Biochemist: The target is a DUF1330 domain-containing protein from Burkholderiaceae.

Target sequence: MVAYVVVEVDVHDPIPFGEYRRLGVPTISQYGGRVLARSDDALTLEGEWHPRRIVVLEFADLDTARRWHASAEYQAARKIRLPVSNTRTVAFAGL

Starting minibinder: MSEEERRRREGRRLFASIRRSMRIARSLAKDGYVEIAYRYYEGLYDYAEEKKRELEGVDEETVRELARLLRQLERMRRELERMRQ

Modelled complex:
Amino acid sequence: MVAYVVVEVDVHDPIPFGEYRRLGVPTISQYGGRVLARSDDALTLEGEWHPRRIVVLEFADLDTARRWHASAEYQAARKIRLPVSNTRTVAFAGL
Amino acid sequence: MSEEERRRREGRRLFASIRRSMRIARSLAKDGYVEIAYRYYEGLYDYAEEKKRELEGVDEETVRELARLLRQLERMRRELERMRQ
Repeated sequence: MVAYVVVEVDVHDPIPFGEYRRLGVPTISQYGGRVLARSDDALTLEGEWHPRRIVVLEFADLDTARRWHASAEYQAARKIRLPVSNTRTVAFAGL
Repeated sequence: MSEEERRRREGRRLFASIRRSMRIARSLAKDGYVEIAYRYYEGLYDYAEEKKRELEGVDEETVRELARLLRQLERMRRELERMRQ
């Protein structure tokens, strides 16, 4: 059963954040995942929710998404973005 | 705001961001993440060189500053290379 990861991120400094992406995005495919969507222009349809950037990832299952997020490779890249962004990430199983 | 004021502000933001990035990479190296710190400095070098090329003949003061940063980035990269061995 496929799993999805939804990321909301507010980028404060695009230069180090760009390096996080350059080094971290390849770890997604290394764990068999892919980027389904990325937007800086999300349309609010209802409620008070105005994400600055939203990203949707897909993995083979929830355990794989967990292993990717906890991986040494991704965690090292993640340290680049921590001081220069605010991020909220959730993973869940699909139907 | 004048074009000159905008350019100066952009330059200050650029240098501040590169220096912050250098601190992050240095912190990673200190914490034992030498390989990713090395790759991070590679990315910073490429970025600074690209910006220098874009500004040649346009903003020579910033070009000189970027040339200085490139030498500093190369020194840091060589230091990290020794740590990898």

Structural biologist: All structures and binding outcomes here are computational estimates, and none has been measured.

Biochemist: What does Y to F at binder position 40 do?

Structural biologist: This mutant is predicted to bind far more tightly and becomes the working design. Either ring, on helix 2, rests against target P16, E19 and I80, so the hydroxyl is probably costly to bury there.

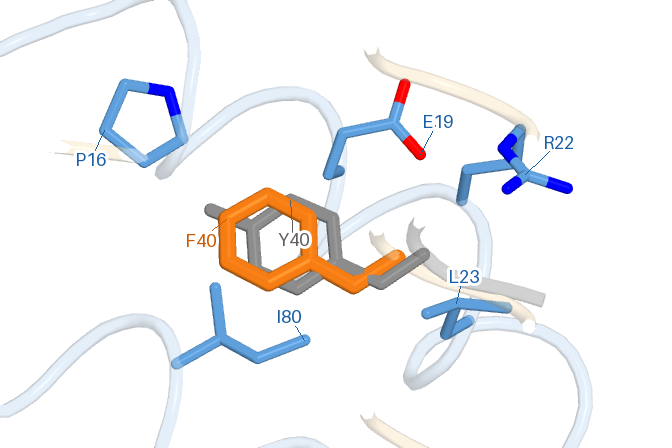
Y to F at position 40, old side chain gray and new orange, with target P16, E19 and I80 in blue. Each close-up shows one of several predicted models, with close polar atoms joined by dashes; the text counts only contacts that most of the models share.

Biochemist: What about S to K at position 17 with I to R at position 24?

Structural biologist: The pair is computed to be very unfavorable. These helix 1 replacements remove a hydrogen bond to target D13 and packing against target P83, and no reliable pose emerges.

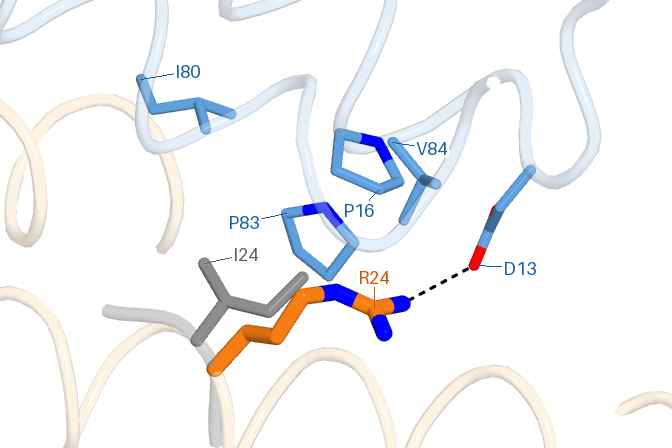
I to R at position 24, near target P16, I80 and P83.

Biochemist: And L to Q at position 28 with Y to V at position 47?

Structural biologist: That is a poorer predicted binder. Glutamine trades packing on target K79 for a hydrogen bond to the target's A76 backbone. Valine hardly reaches target I15, where tyrosine rests.

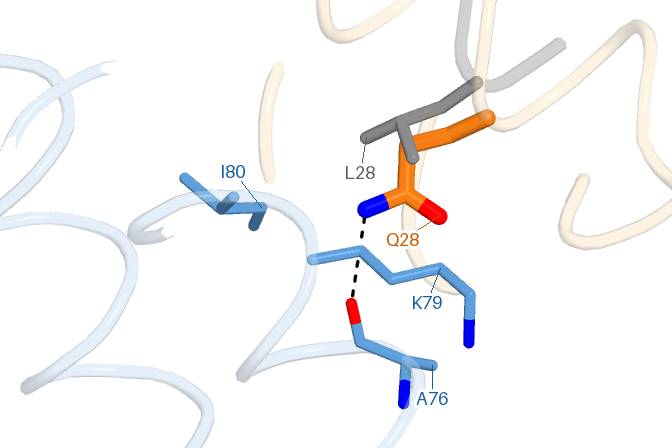
L to Q at position 28, beside target A76, K79 and I80.

Biochemist: How do I to F at position 24 and I to A at position 36 fare?

Structural biologist: They are predicted to be severely damaging, leaving the pose uncertain. Phenylalanine may crowd target P83, while alanine probably cannot cover target L23, A76 and A77 as isoleucine does.

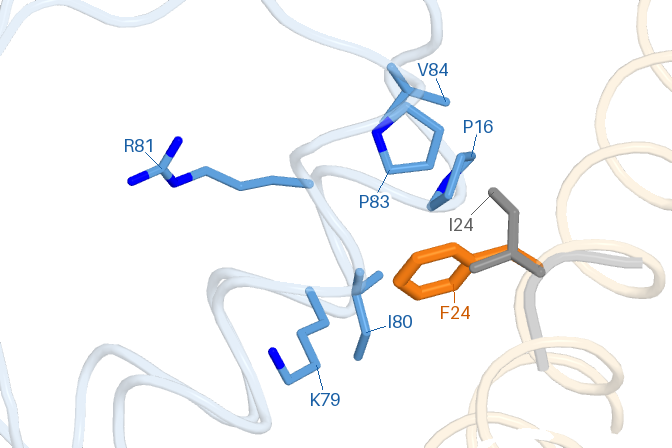
I to F at position 24, overlaid on the earlier pose near target I80 and P83.

Biochemist: Take S to Y at position 17 with R to W at position 20.

Structural biologist: Predicted binding is much weaker, with no dependable pose. Serine hydrogen-bonds to target D13 and arginine forms a salt bridge with it. Bulky, neutral rings presumably suit that carboxylate poorly.

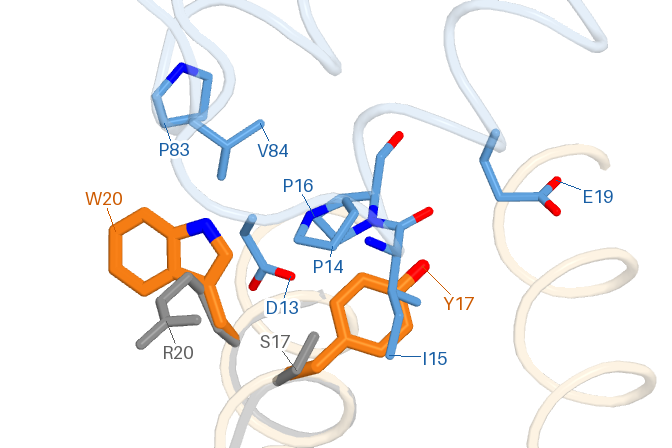
S to Y at position 17 and R to W at position 20, overlaid on the earlier pose near target D13.

Biochemist: What of L to Y at position 28, F to V at position 40 and Y to W at position 47?

Structural biologist: Together they are computed to be highly unfavorable. The original side chains pack across the target, from K79 through P16 to I15. Without a trustworthy pose, no single replacement can be blamed.

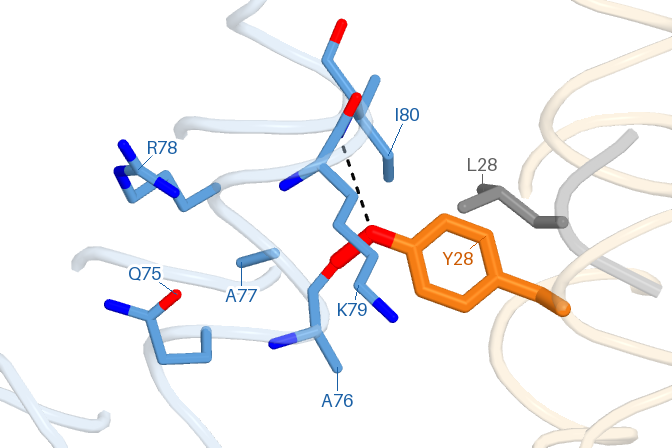
L to Y at position 28, near target A76, K79 and I80.

Biochemist: And Y to H at position 33, R to S at position 39 and L to V at position 44?

Structural biologist: This mutant is a better predicted binder, and all three carry forward. Histidine, in the binder's loop, keeps the packing on target K79, adds a hydrogen bond to it and meets target A76. Serine preserves arginine's contacts with target R22 and L23, while valine only grazes target E19. Binder R20, I24 and L28 also gain packing, so the benefit may be distributed.

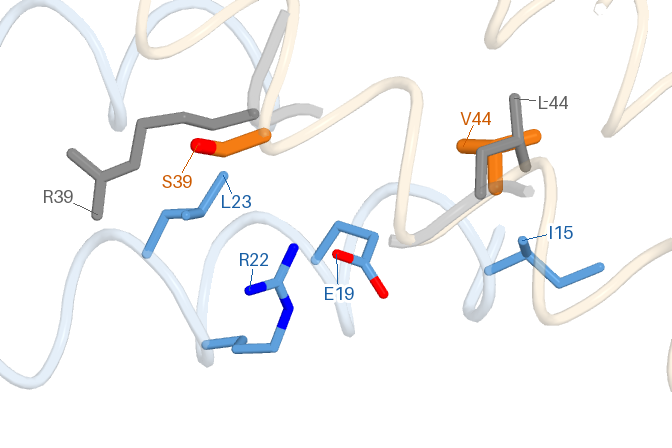
R to S at position 39 and L to V at position 44, with target E19, R22 and L23.

Biochemist: What happens with R to N at position 20, L to E at position 28 and G to S at position 43?

Structural biologist: The mutant is predicted to bind far more weakly and cannot be placed reliably. Asparagine lacks the charge for pairing with target D13, and glutamate puts a charge where leucine meets target K79 and I80. Serine adds bulk near target E19 and R22.

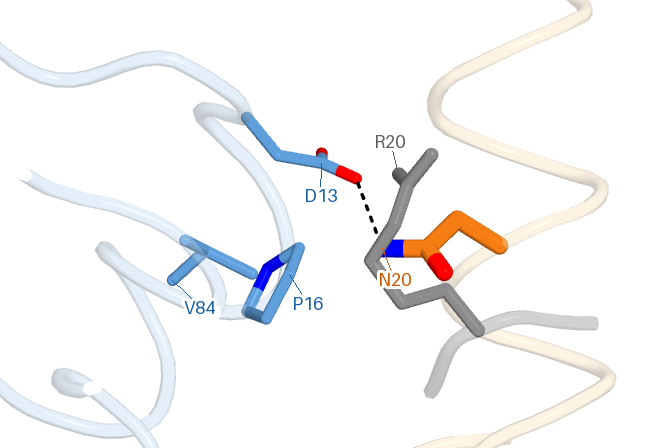
R to N at position 20, near target D13, P16 and V84.

Biochemist: Suppose R to N at position 20 comes with G to H at position 43.

Structural biologist: That is predicted to be very damaging. The salt bridge to target D13 becomes a hydrogen bond, and packing on target V84 disappears. Histidine bonds to target E19 and binder S39 gains a bond to target R22, but apparently neither compensates. Binder D31 also loses its salt bridge to target K79, and binder H33 and I36 lose some packing.

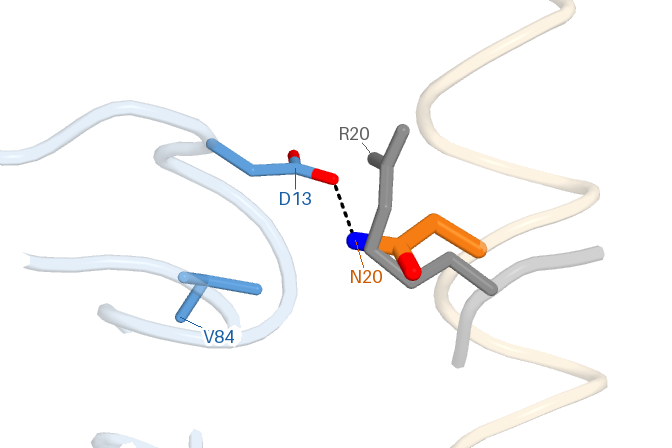
R to N at position 20, beside target D13 and V84.

Biochemist: How about R to T at position 20 with I to V at positions 24 and 36?

Structural biologist: It is a much poorer predicted binder. Threonine scarcely reaches target D13 and V84. Of the isoleucines' broad contacts, binder V24 retains only target I80, and binder V36 only target A76. Side-chain reach seems to matter.

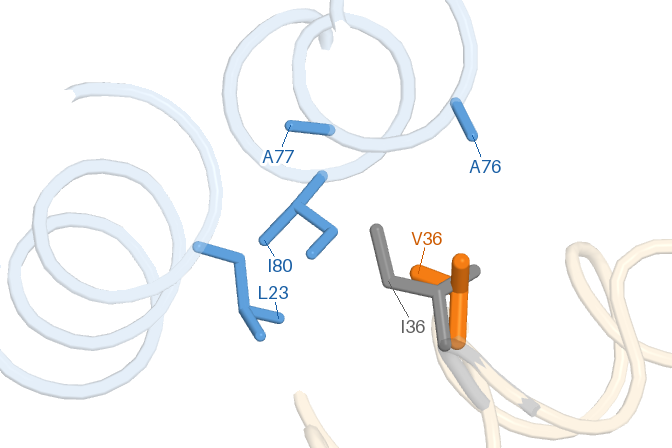
I to V at position 36, with target L23, A76, A77 and I80.

Biochemist: And L to N at position 14, L to W at position 28 and F to Y at position 40?

Structural biologist: The combination is computed to be strongly unfavorable, with no convincing pose. It restores the hydroxyl disfavored earlier, and tryptophan may crowd target K79 and I80. Binder L14 has only a glancing contact with target I15 to lose.

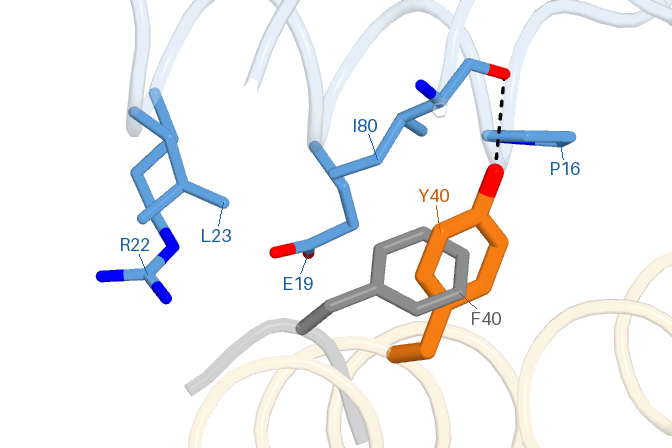
F to Y at position 40, near target P16, E19 and I80.

Biochemist: What do Y to V at position 41 and V to I at position 44 give?

Structural biologist: They are predicted to be advantageous, and both join the working design. The longer isoleucine settles against target E19, which valine only brushes. That may explain the gain, though position 41, with no lasting target contact either way, could act indirectly.

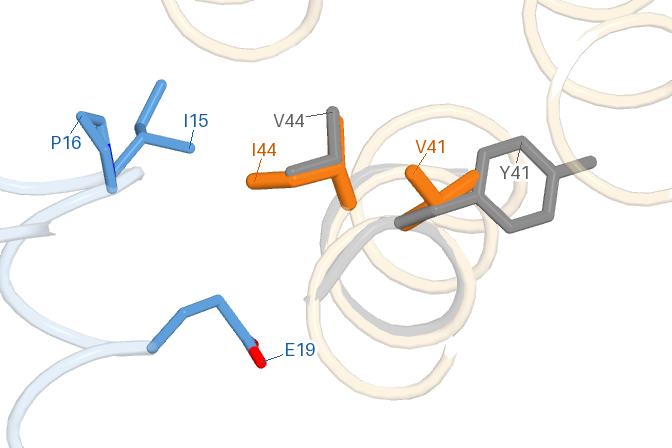
V to I at position 44 and Y to V at position 41, with target I15, P16 and E19.

Biochemist: Consider S to Y at position 17 with D to Y at position 31.

Structural biologist: Much weaker binding is predicted, and the pose is unresolved. The serine that bonds to target D13 and the aspartate that pairs with target K79 both give way to rings that may not fit.

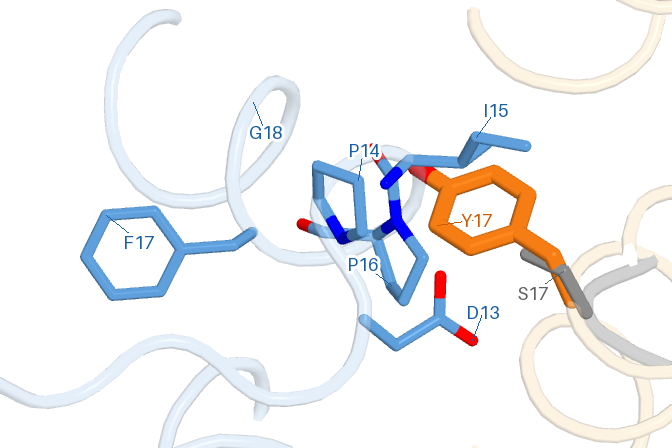
S to Y at position 17, overlaid on the earlier pose near target D13 and I15.

Biochemist: What about H to L at position 33?

Structural biologist: It is predicted to be tolerated, without gain, so histidine stays. Leucine lies against target A76 and K79 without the hydrogen bond, suggesting that bond is dispensable.

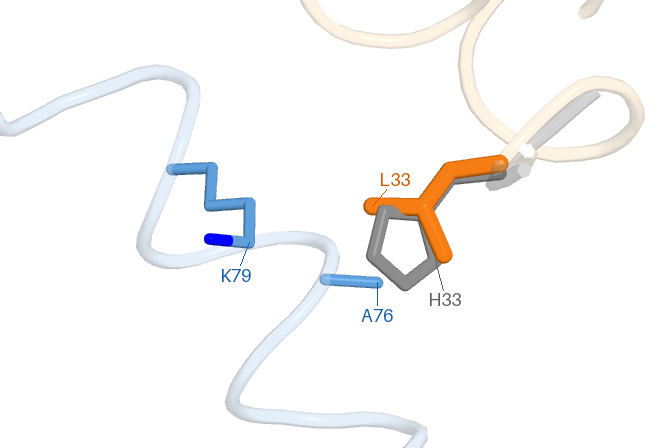
H to L at position 33, beside target A76 and K79.

Biochemist: And H to M at position 33?

Structural biologist: Predicted binding is essentially unchanged, and the working design stands. Methionine likewise keeps the packing on target A76 and K79 while giving up the bond.

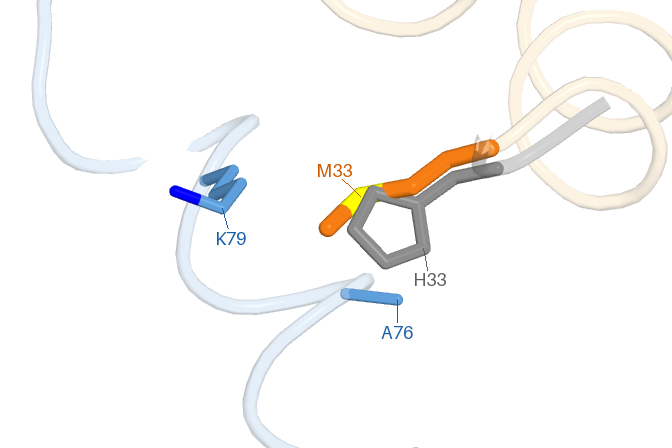
H to M at position 33, beside target A76 and K79.

Biochemist: How do S to D at position 27, H to Y at position 33 and S to R at position 39 compare?

Structural biologist: They are computed to be neutral and are not kept. Position 27 has no stable target contact, and arginine makes the same backbone hydrogen bond to target R22 as serine. Tyrosine retains only packing on target K79, while binder L28 loses target I80 and binder D31 its salt bridge. The contacts don't explain why this costs so little.

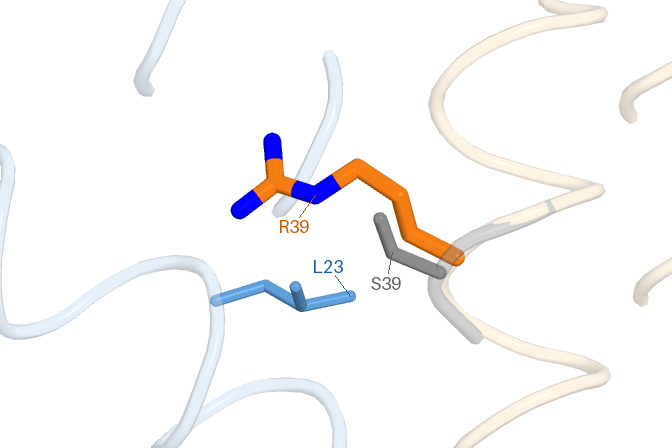
S to R at position 39, next to target L23.

Biochemist: What of L to F at position 28, G to A at position 43 and I to A at position 44?

Structural biologist: This mutant is a far poorer predicted binder, lacking a credible pose. Phenylalanine may fit target I80 less well than leucine. Near target E19, one alanine adds bulk while the other removes a packing side chain.

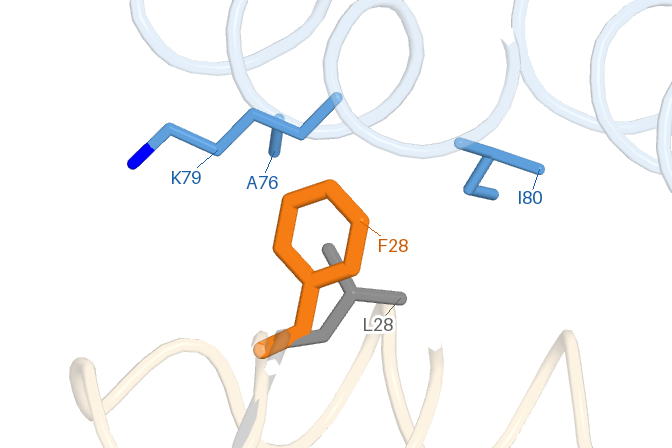
L to F at position 28, overlaid on the earlier pose near target A76, K79 and I80.

Biochemist: And D to A at position 31 with Y to L at position 47?

Structural biologist: The pair is predicted to be tolerated, but is not adopted. Leucine takes over tyrosine's packing on target I15, and the lost salt bridge to target K79 appears expendable.

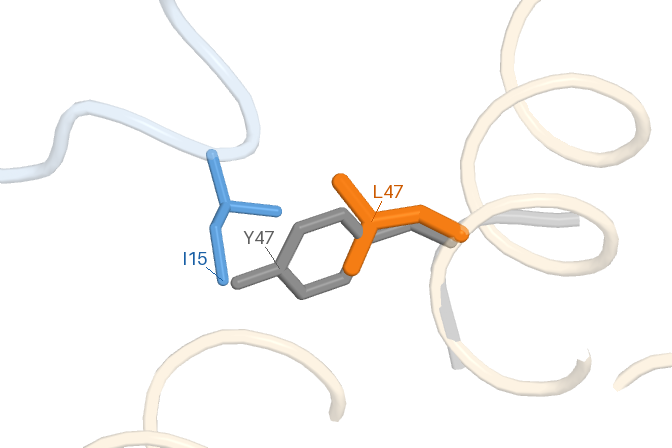
Y to L at position 47, next to target I15.

Biochemist: Which design is best overall?

Structural biologist: The working design, carrying H33, S39, F40, V41 and I44, is predicted to bind far more tightly than the start.

Its sequence: MSEEERRRREGRRLFASIRRSMRIARSLAKDGHVEIAYSFVEGIYDYAEEKKRELEGVDEETVRELARLLRQLERMRRELERMRQ

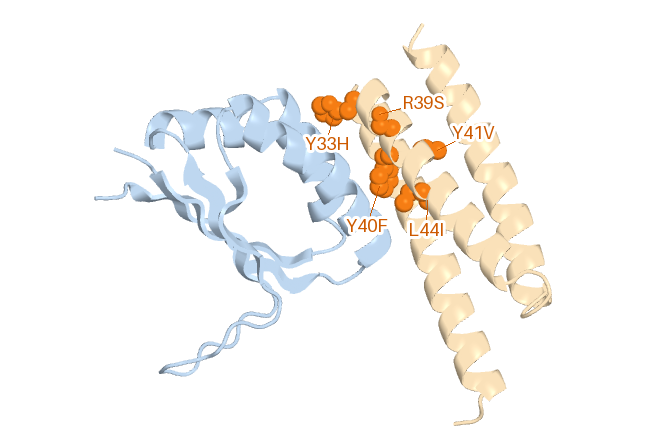
The final complex, target pale blue and binder pale orange, with side chains that differ from the start as orange spheres.

Biochemist: So what does this target want from a binder?

Structural biologist: The predictions favor a hydrophobic center of binder I24, L28, I36 and F40 around target I80. Phenylalanine over tyrosine at position 40 is the one gain isolated by a single replacement. They also favor small, polar S17 and positively charged R20 on the binder, facing target D13, and isoleucine at position 44 against target E19.

The binder's edges look more permissive: histidine, leucine or methionine serves at position 33, serine or arginine at 39, and tyrosine or leucine at 47. The predictions argue against bulky residues at 17, losing the charge at 20, shortening 24 and 36, polar or aromatic residues at 28, and enlarging G43, although each of those warnings rests on mutants with several replacements.